Mutations in a minibinder against a Variovorax DUF3396 protein

The target was a DUF3396 domain-containing protein from Variovorax sp., possibly a single domain of it.

Target sequence: MFDEQTLRKIADGDAHCTPCDEVRCHQAVKDFSVALEDLPNLATRTEQGSYSNFCAVYVYDPAQAVRGQDPEGSLHRSFPSLLIYFHHLAPIAALGMSSWGETLRSDGTSSSRHLGGLDLQDISSLDAVRPHSLQSRVDAALRRTAYAVQPPEYFMQFAPDWFGSSRRSEGAAPWNRLFHLFFQVVG

Starting binder sequence: PDWKRYFPSQSIFKRALKHHLEETGGDIRAAAEEMAAYLRARGLPTVTADSFGSDAELAAYVRANLR

Folding the sequences together gives this model.
């Protein structure tokens, strides 16, 4: 897919290593989201973290929210989602099952959000035999962008030896797959 | 101090640093403390403003990594 020099530039965050850049990434996310806005019972949520080299887009049905309450009274609302990562510097996407949600604390004065991520299991468990109900709509919207979702088999490959030394908390499994090279996280 | 080693790339480190400088109104020491809190919350060893020998050394490090 990419030669080793290009992979190194992508991993290091070098601008202009492919025709993609952060501006084109945000435009692709906008085009993707607009393509979905005309569909009933479908919403998107876009997240661009300050510690991320990708845009995350949650695609979900607001009517499918799962609600609950803790014994101490906090209220929870969770949205099962398809989650897409759009890489800032390469036309590579990852697609998998996730969720996002919110908690209103029992004192009623504050709320917090919980944003699910993707790992290799979330990508691998997306079942081609029994596709997620939103998947065909997501696939159609993605075809209007330059981005291509890579198969789990690609992301499960080991990254080159020069990558995967990113520090994690002690005892955690290393981030040493191509997925981790592309979609970098802290912690 | 080896602050960048807890970040997977220079690009991610720069994004985080810019974010915290914006949040603190350009206060470099406060930005470093916010980043230390972020790392601590994730169980990572912390690098704080006091890990540098002086505020001048911290400021020079930040400038070198934002160019």
């Amino acid at each position: 897919m990419f030669d080793e020099q290009t992979l190194r530039k992508i991993a290091d965050g070098d601008a202009h290593c492919t025709p993609c850049d952060e501006v084109r990434c945000h435009q692709a996310v906008k085009d993707f989201s607009v393509a979905l806005e005309d569909l009933p019972n479908l919403a998107t949520r876009t997240e661009q973290g300050s510690y991320s080299n990708f845009c995350a887009v949650y695609v979900y049905d607001p009517a499918q929210a799962v609600r609950g309450q803790d014994p101490e009274g906090s209220l929870h609302r969770s949205f099962p989602s398809l989650l897409i990562y759009f890489h800032h510097l390469a036309p590579i996407a990852a697609l998998g099952m996730s969720s996002w949600g919110e908690t209103l604390r029992s004192d009623g004065t504050s709320s917090s959000r919980h944003l699910g991520g993707l790992d290799l299991q979330d990508i691998s468990s997306l079942d081609a035999v029994r596709p997620h109900s939103l998947q065909s709509r997501v696939d159609a919207a993605l075809r209007r962008t330059a981005y291509a979702v890579q198969p789990p088999e690609y992301f499960m490959q080991f990254a080159p030896d020069w990558f995967g030394s990113s520090r994690r908390s002690e005892g955690a499994a290393p981030w040493n797959r191509l997925f981790h090279l592309f979609f970098q996280v802290v912690g | 101090p080896d602050w960048k080693r807890y970040f997977p790339s220079q690009s991610i480190f720069k994004r985080a640093l810019k974010h915290h400088l914006e949040e603190t109104g350009g206060d470099i020491r406060a930005a470093a403390e916010e980043m230390a809190a972020y790392l601590r919350a994730r169980g990572l060893p912390t690098v704080t403003a006091d890990s540098f020998g002086s505020d001048a050394e911290l400021a020079a490090y930040v400038r070198a990594n934002l160019r």

All structures and binding outcomes described here were computed, not measured.

The first candidate, Glu34→Gln in the binder's second helix, left predicted affinity essentially unchanged. Neither side chain made steady contact with the target, and the loss of packing between binder Ser9 and target Asp12 had no evident cost. The starting design remained the current lead.

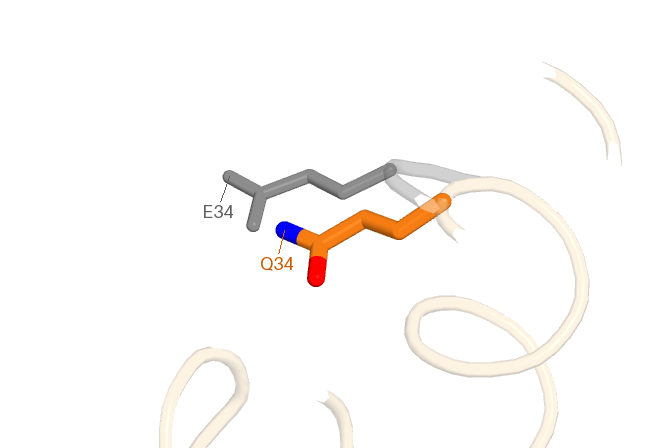
Glu34→Gln, with the old side chain gray and the new one orange; target residues, blue in these close-ups, are too distant to appear here. In every panel, a dashed line is a polar contact in that particular model; the discussion ignores those that don't recur across predictions.

Ile12→Ser, in the first helix, was predicted to bind more weakly and was dropped. Isoleucine had packed against target Tyr51, Ser52 and Asn53, whereas the mutant could not be placed reliably. A small polar serine probably left that surface poorly covered.

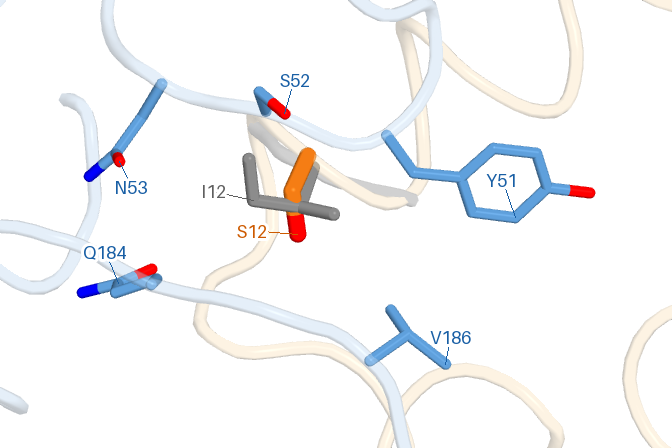
Ile12→Ser, overlaid on the earlier pose, with target Tyr51, Ser52 and Asn53.

With Pro8→Leu, Tyr38→Trp and Arg42→Met together, predicted affinity decreased. The original residues had all touched the target's C-terminal tail: Pro8 at Gln184 and Val185, Tyr38 at Val186 (as well as Tyr51), and Arg42 at Val186 and Gly187. No dependable binding mode emerged, and no single mutation could be blamed.

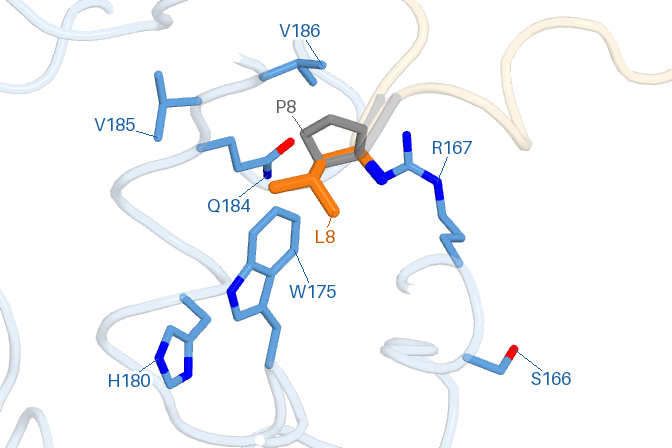
Pro8→Leu near target Gln184, Val185 and Val186.

The candidate carrying Ala16→Ile was predicted to bind more weakly. In the first helix, alanine had lain against target Tyr51 and shared a backbone hydrogen bond with Ser50. The mutant's position was uncertain, but so close an approach likely left no room for a branched side chain.

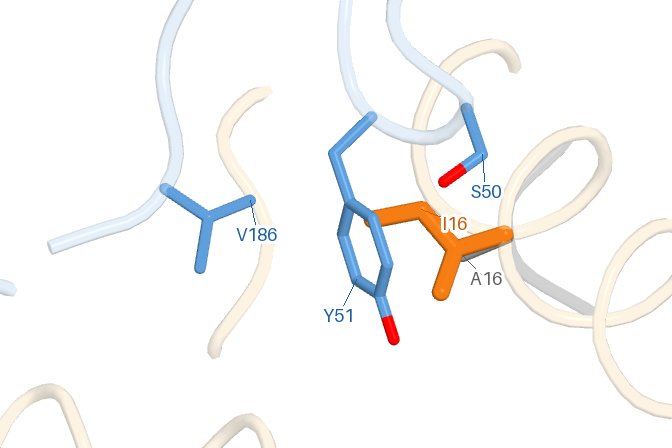
Ala16→Ile, overlaid on the earlier pose, with target Ser50, Tyr51 and Val186.

Pro8→Asp, in the N-terminal loop, lowered predicted affinity. Proline's packing against target Gln184 and Val185 gave way to a poorly defined complex. Its rigid, nonpolar ring may have both shaped the loop and suited the tail better than a carboxylate did.

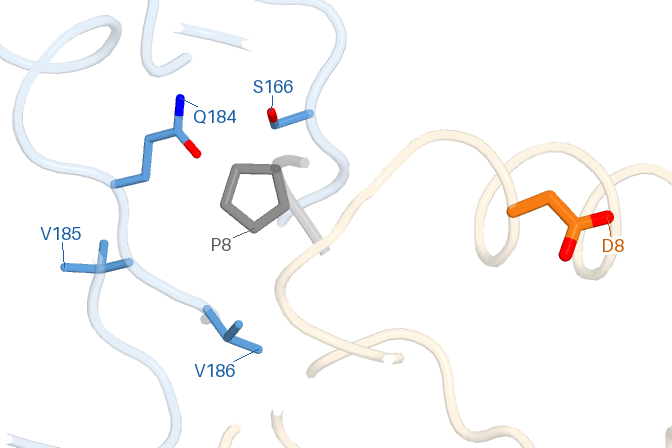
Pro8→Asp, overlaid on the earlier pose, with target Gln184, Val185 and Val186.

Phe7→Leu, in the same loop, was predicted to bind more tightly. Phenylalanine had touched target Tyr51 and Val186; leucine kept only Tyr51. Meanwhile binder Pro8 shifted from Val185 to Val186, binder Gln10 gained a backbone hydrogen bond with target Asp12, and binder Arg15 reached target Gln48. The smaller hydrophobic residue may have let its neighbours settle more closely. This candidate became the current lead.

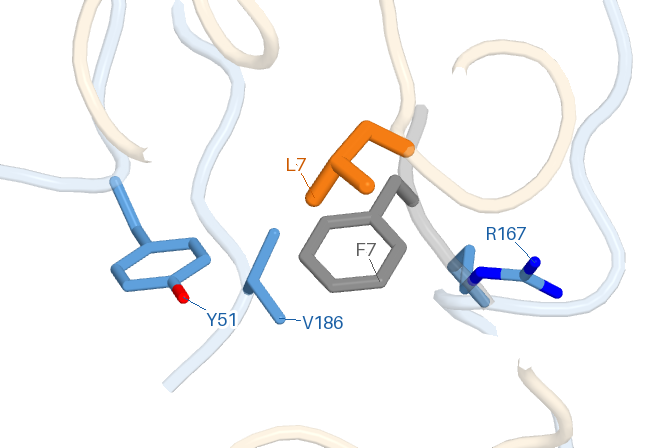
Phe7→Leu with target Tyr51, Arg167 and Val186.

For Tyr38→Pro, predicted affinity decreased sharply. Tyrosine had spanned target Tyr51 and Val186 from the second helix, and the mutant found no convincing placement. Proline lacks that reach and, having no backbone NH, probably disturbed the helix too.

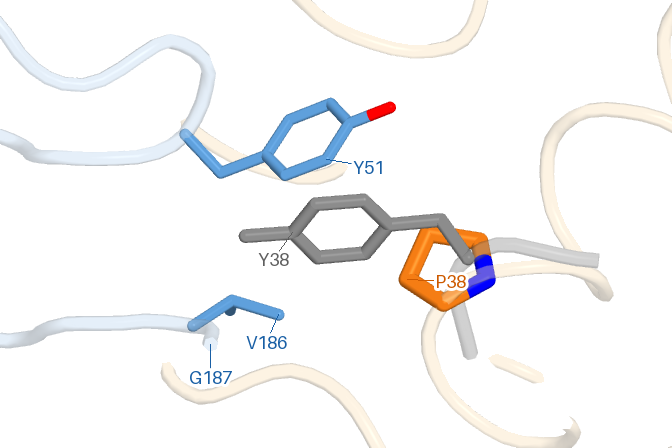
Tyr38→Pro with target Tyr51, Val186 and Gly187.

A candidate combining Gln10→Tyr, Ile12→Leu and Pro45→Glu was predicted to bind far more weakly. Gln10 had made the backbone bond to target Asp12, Ile12 had packed on target Tyr51, Ser52, Asn53 and Gln184, and Pro45, in a loop, had made no lasting contact. The modelled complex was unreliable, and the individual effects could not be separated.

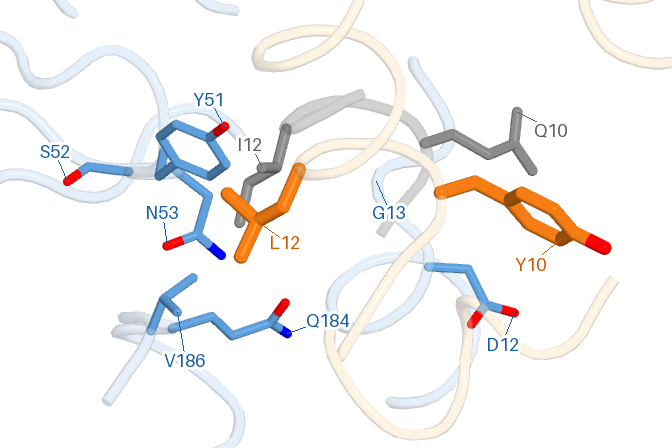
Ile12→Leu and Gln10→Tyr with target Asp12, Gly13, Tyr51, Ser52, Asn53 and Gln184.

Ser9→His, Arg15→Gln and Tyr38→Trp jointly produced a large decrease in predicted affinity. Ser9 had touched target Asp12 and hydrogen-bonded to Gln184. Arg15, in the first helix, had formed a salt bridge with target Glu22, bonded to the backbone of Gly49 and Ser52, and packed on Gln48 and His88. Glutamine lacks the charge and length for that network, but Tyr38's packing was also at stake, and without a trustworthy pose the cause stayed unresolved.

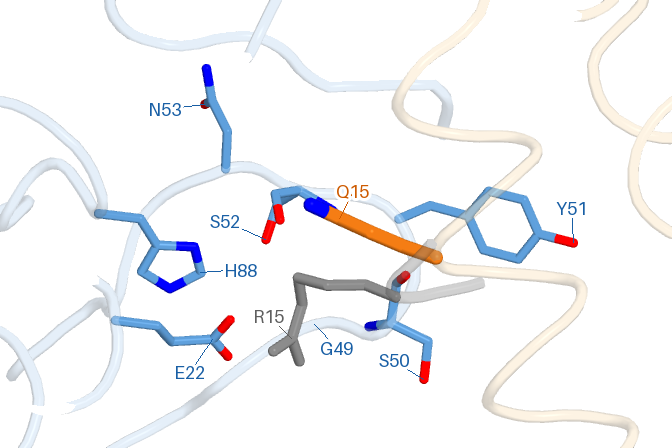
Arg15→Gln, overlaid on the earlier pose, with target Glu22, Gly49, Ser52 and His88.

Predicted affinity increased with Leu44→Glu, in the loop after the second helix. Leucine had only grazed target Val186, whereas glutamate formed a salt bridge with target Arg168, a plausible source of the gain. Binder Met35 also came to pack on target Tyr51, and binder Tyr38 gained a hydrogen bond to the backbone of Val186. The current lead now carried Leu7 and Glu44.

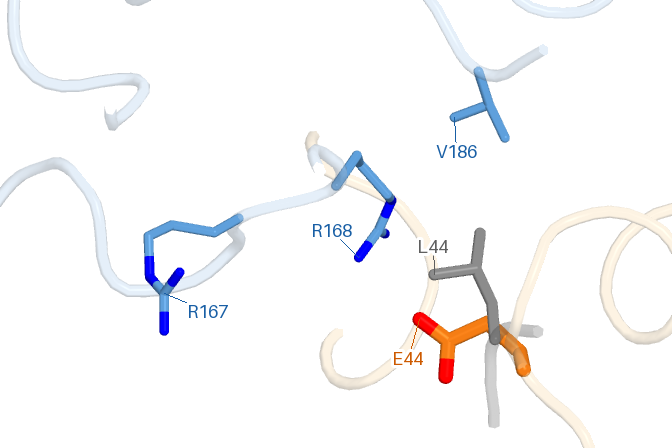
Leu44→Glu with target Arg167, Arg168 and Val186.

Glu34→Gln, tried on this new background, made no appreciable difference to predicted affinity. Again neither residue engaged the target, and glutamate was retained.

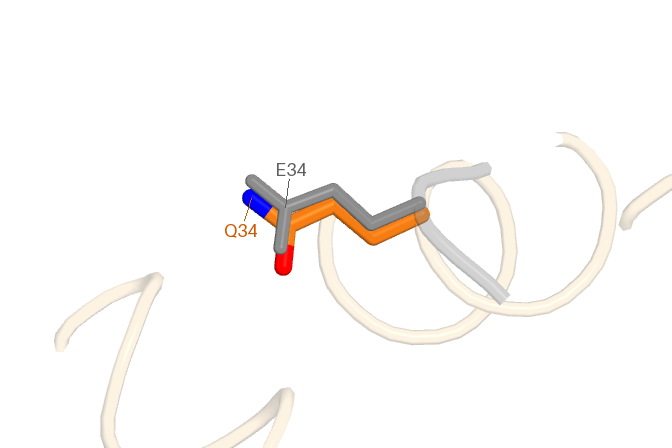
Glu34→Gln, with no target residue close enough to be drawn.

The Thr46→Asp candidate was predicted to bind more weakly. Neither residue at this loop position contacted the target steadily, yet binder Tyr38 lost its packing and hydrogen bond with target Val186, and binder Arg42 lost target Gly187. The effect was presumably indirect, through the binder's local conformation.

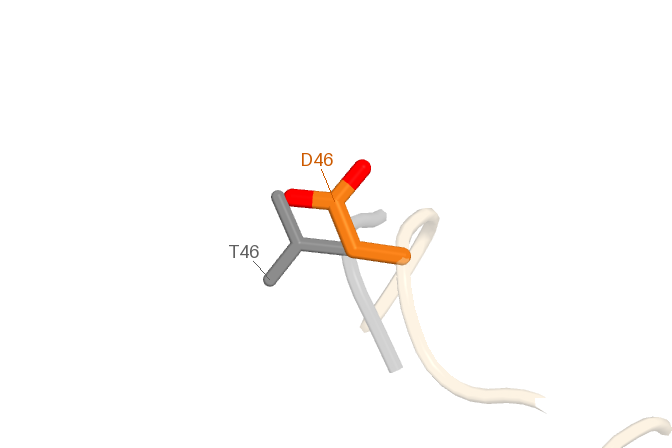
Thr46→Asp, with no target residue within drawing range.

Tyr38→Met reduced predicted affinity greatly. Methionine still packed on target Tyr51 but lost both the packing and the hydrogen bond with Val186. Hydrophobic contact with Tyr51 alone was apparently not enough.

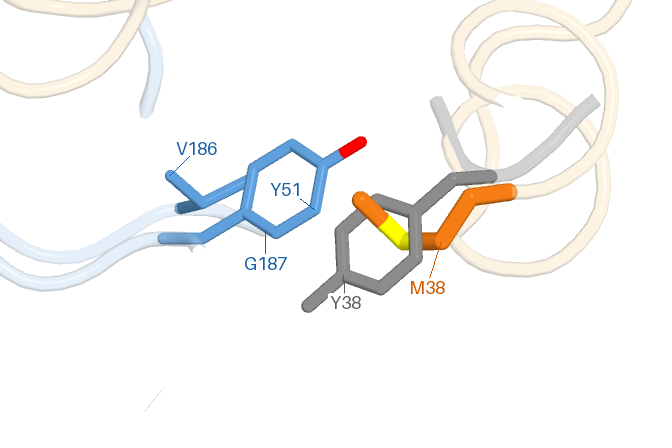
Tyr38→Met with target Tyr51, Val186 and Gly187.

Pro1→Met, Arg42→Val and Ala60→Glu gave a candidate predicted to bind more tightly. Position 1, at the N-terminus, and position 60, in the third helix, stayed clear of the target, while valine at 42 touched target Gly187 as arginine had. The contacts did not explain the gain. Removing a positive charge near target Arg167 may have helped, but no mutation was isolated. All three passed into the current lead.

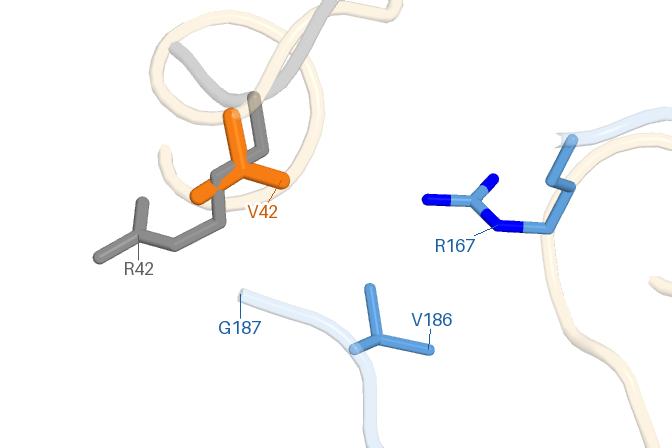
Arg42→Val with target Arg167, Val186 and Gly187.

With Met35→Asn, in the second helix, the binder was predicted to bind much more weakly. Methionine's packing on target Tyr51 was replaced by a hydrogen bond to the same residue. That bond probably could not repay the lost nonpolar contact, and the binder's own core may have suffered too.

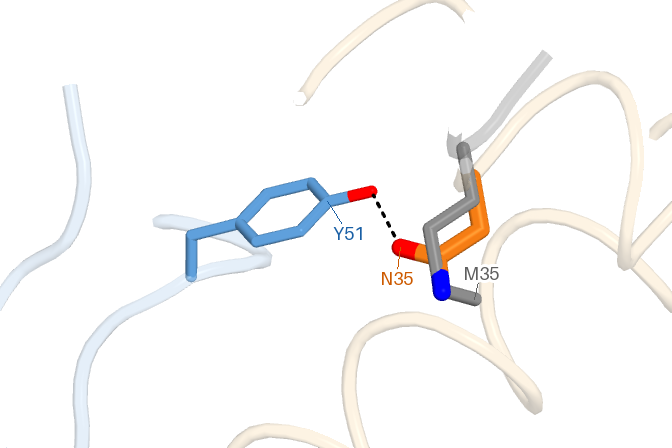
Met35→Asn with target Tyr51.

After Val42→Gln, predicted affinity was about the same. Both side chains rested against target Gly187, suggesting that this contact demanded little chemical specificity. Valine stayed.

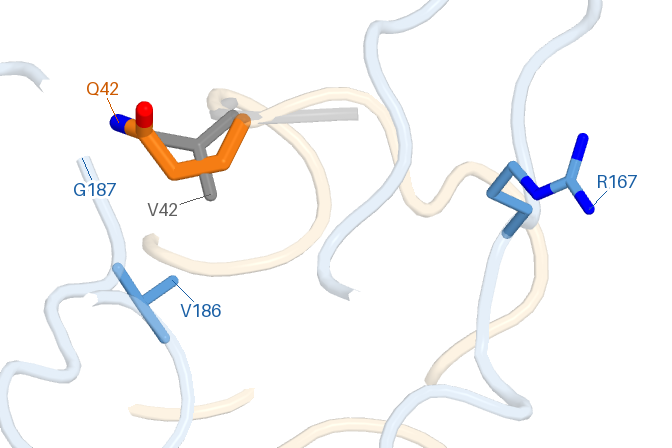
Val42→Gln with target Arg167, Val186 and Gly187.

Ile12→Leu on its own caused a steep decrease in predicted affinity. Leucine touched the same target residues, Tyr51, Ser52, Asn53 and Gln184, but its surroundings shifted. Binder Gln10 lost its backbone bond to target Asp12, binder Arg15 lost target His88, and binder Pro8 traded target Val186 for Trp175, while binder Leu7 picked up Val186. Taken with the serine result, this suggested that the site needed isoleucine's particular shape as well as its bulk.

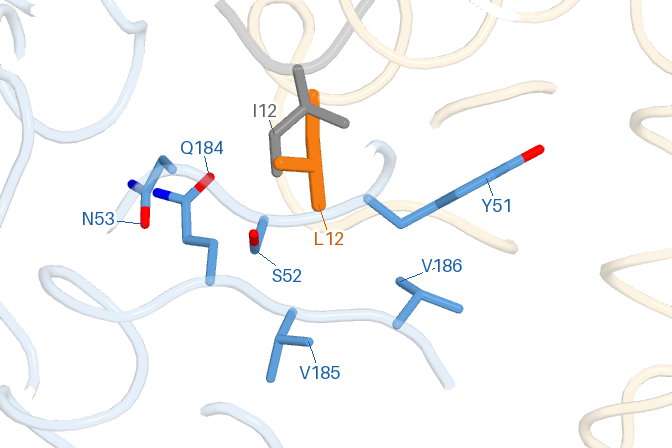
Ile12→Leu with target Tyr51, Ser52, Asn53 and Gln184.

Tyr38→Val was predicted to bind far more weakly. Like methionine, valine kept target Tyr51 but lost the packing and hydrogen bond with Val186. Tyrosine's long ring and hydroxyl seemed suited to joining the two, and every replacement fared poorly, although tryptophan was tried only alongside other mutations.

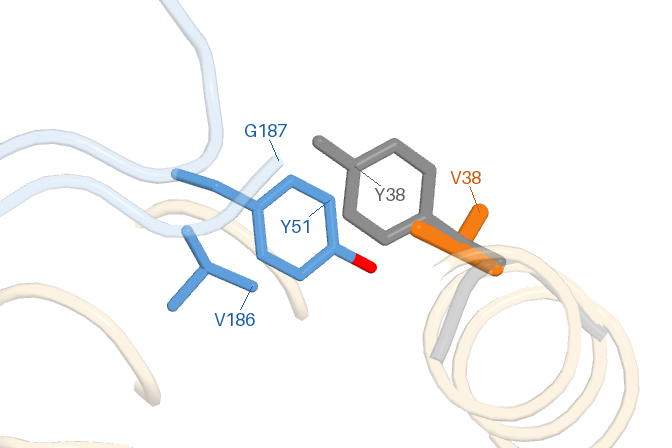
Tyr38→Val with target Tyr51, Val186 and Gly187.

The best design overall carried Pro1→Met, Phe7→Leu, Arg42→Val, Leu44→Glu and Ala60→Glu. It was predicted to bind far more tightly than the starting design, with a confidently modelled interface.

Final binder sequence: MDWKRYLPSQSIFKRALKHHLEETGGDIRAAAEEMAAYLRAVGEPTVTADSFGSDAELAEYVRANLR

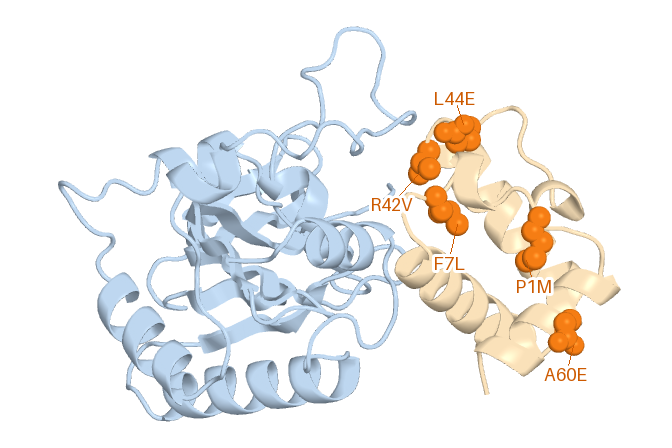
The final complex, with the target pale blue, the binder pale orange and the side chains that differ from the start as orange spheres.

The predictions favored a binder that enclosed target Tyr51 while holding the C-terminal tail. Around Tyr51 they preferred leucine at binder position 7, isoleucine at 12, a small alanine at 16 and nonpolar methionine at 35. Along the tail they favored Pro8 against target Gln184 and Val186, and Tyr38 linking Tyr51 to Val186. Polar contacts completed the modelled interface, though none was tested by a single mutation: binder Arg15 with target Glu22, Ser9 with Gln184, the Gln10 backbone with Asp12, His19 with Ser50, and His20 with Tyr51. Glutamate was favored over leucine at binder position 44, although its salt bridge to target Arg168 was not among the final model's contacts.

Binder position 34 accepted glutamate or glutamine, and 42 valine or glutamine. The predictions argued against replacing Tyr38, reshaping Ile12 even to leucine, enlarging Ala16, making Met35 polar, or putting aspartate at 8 or 46.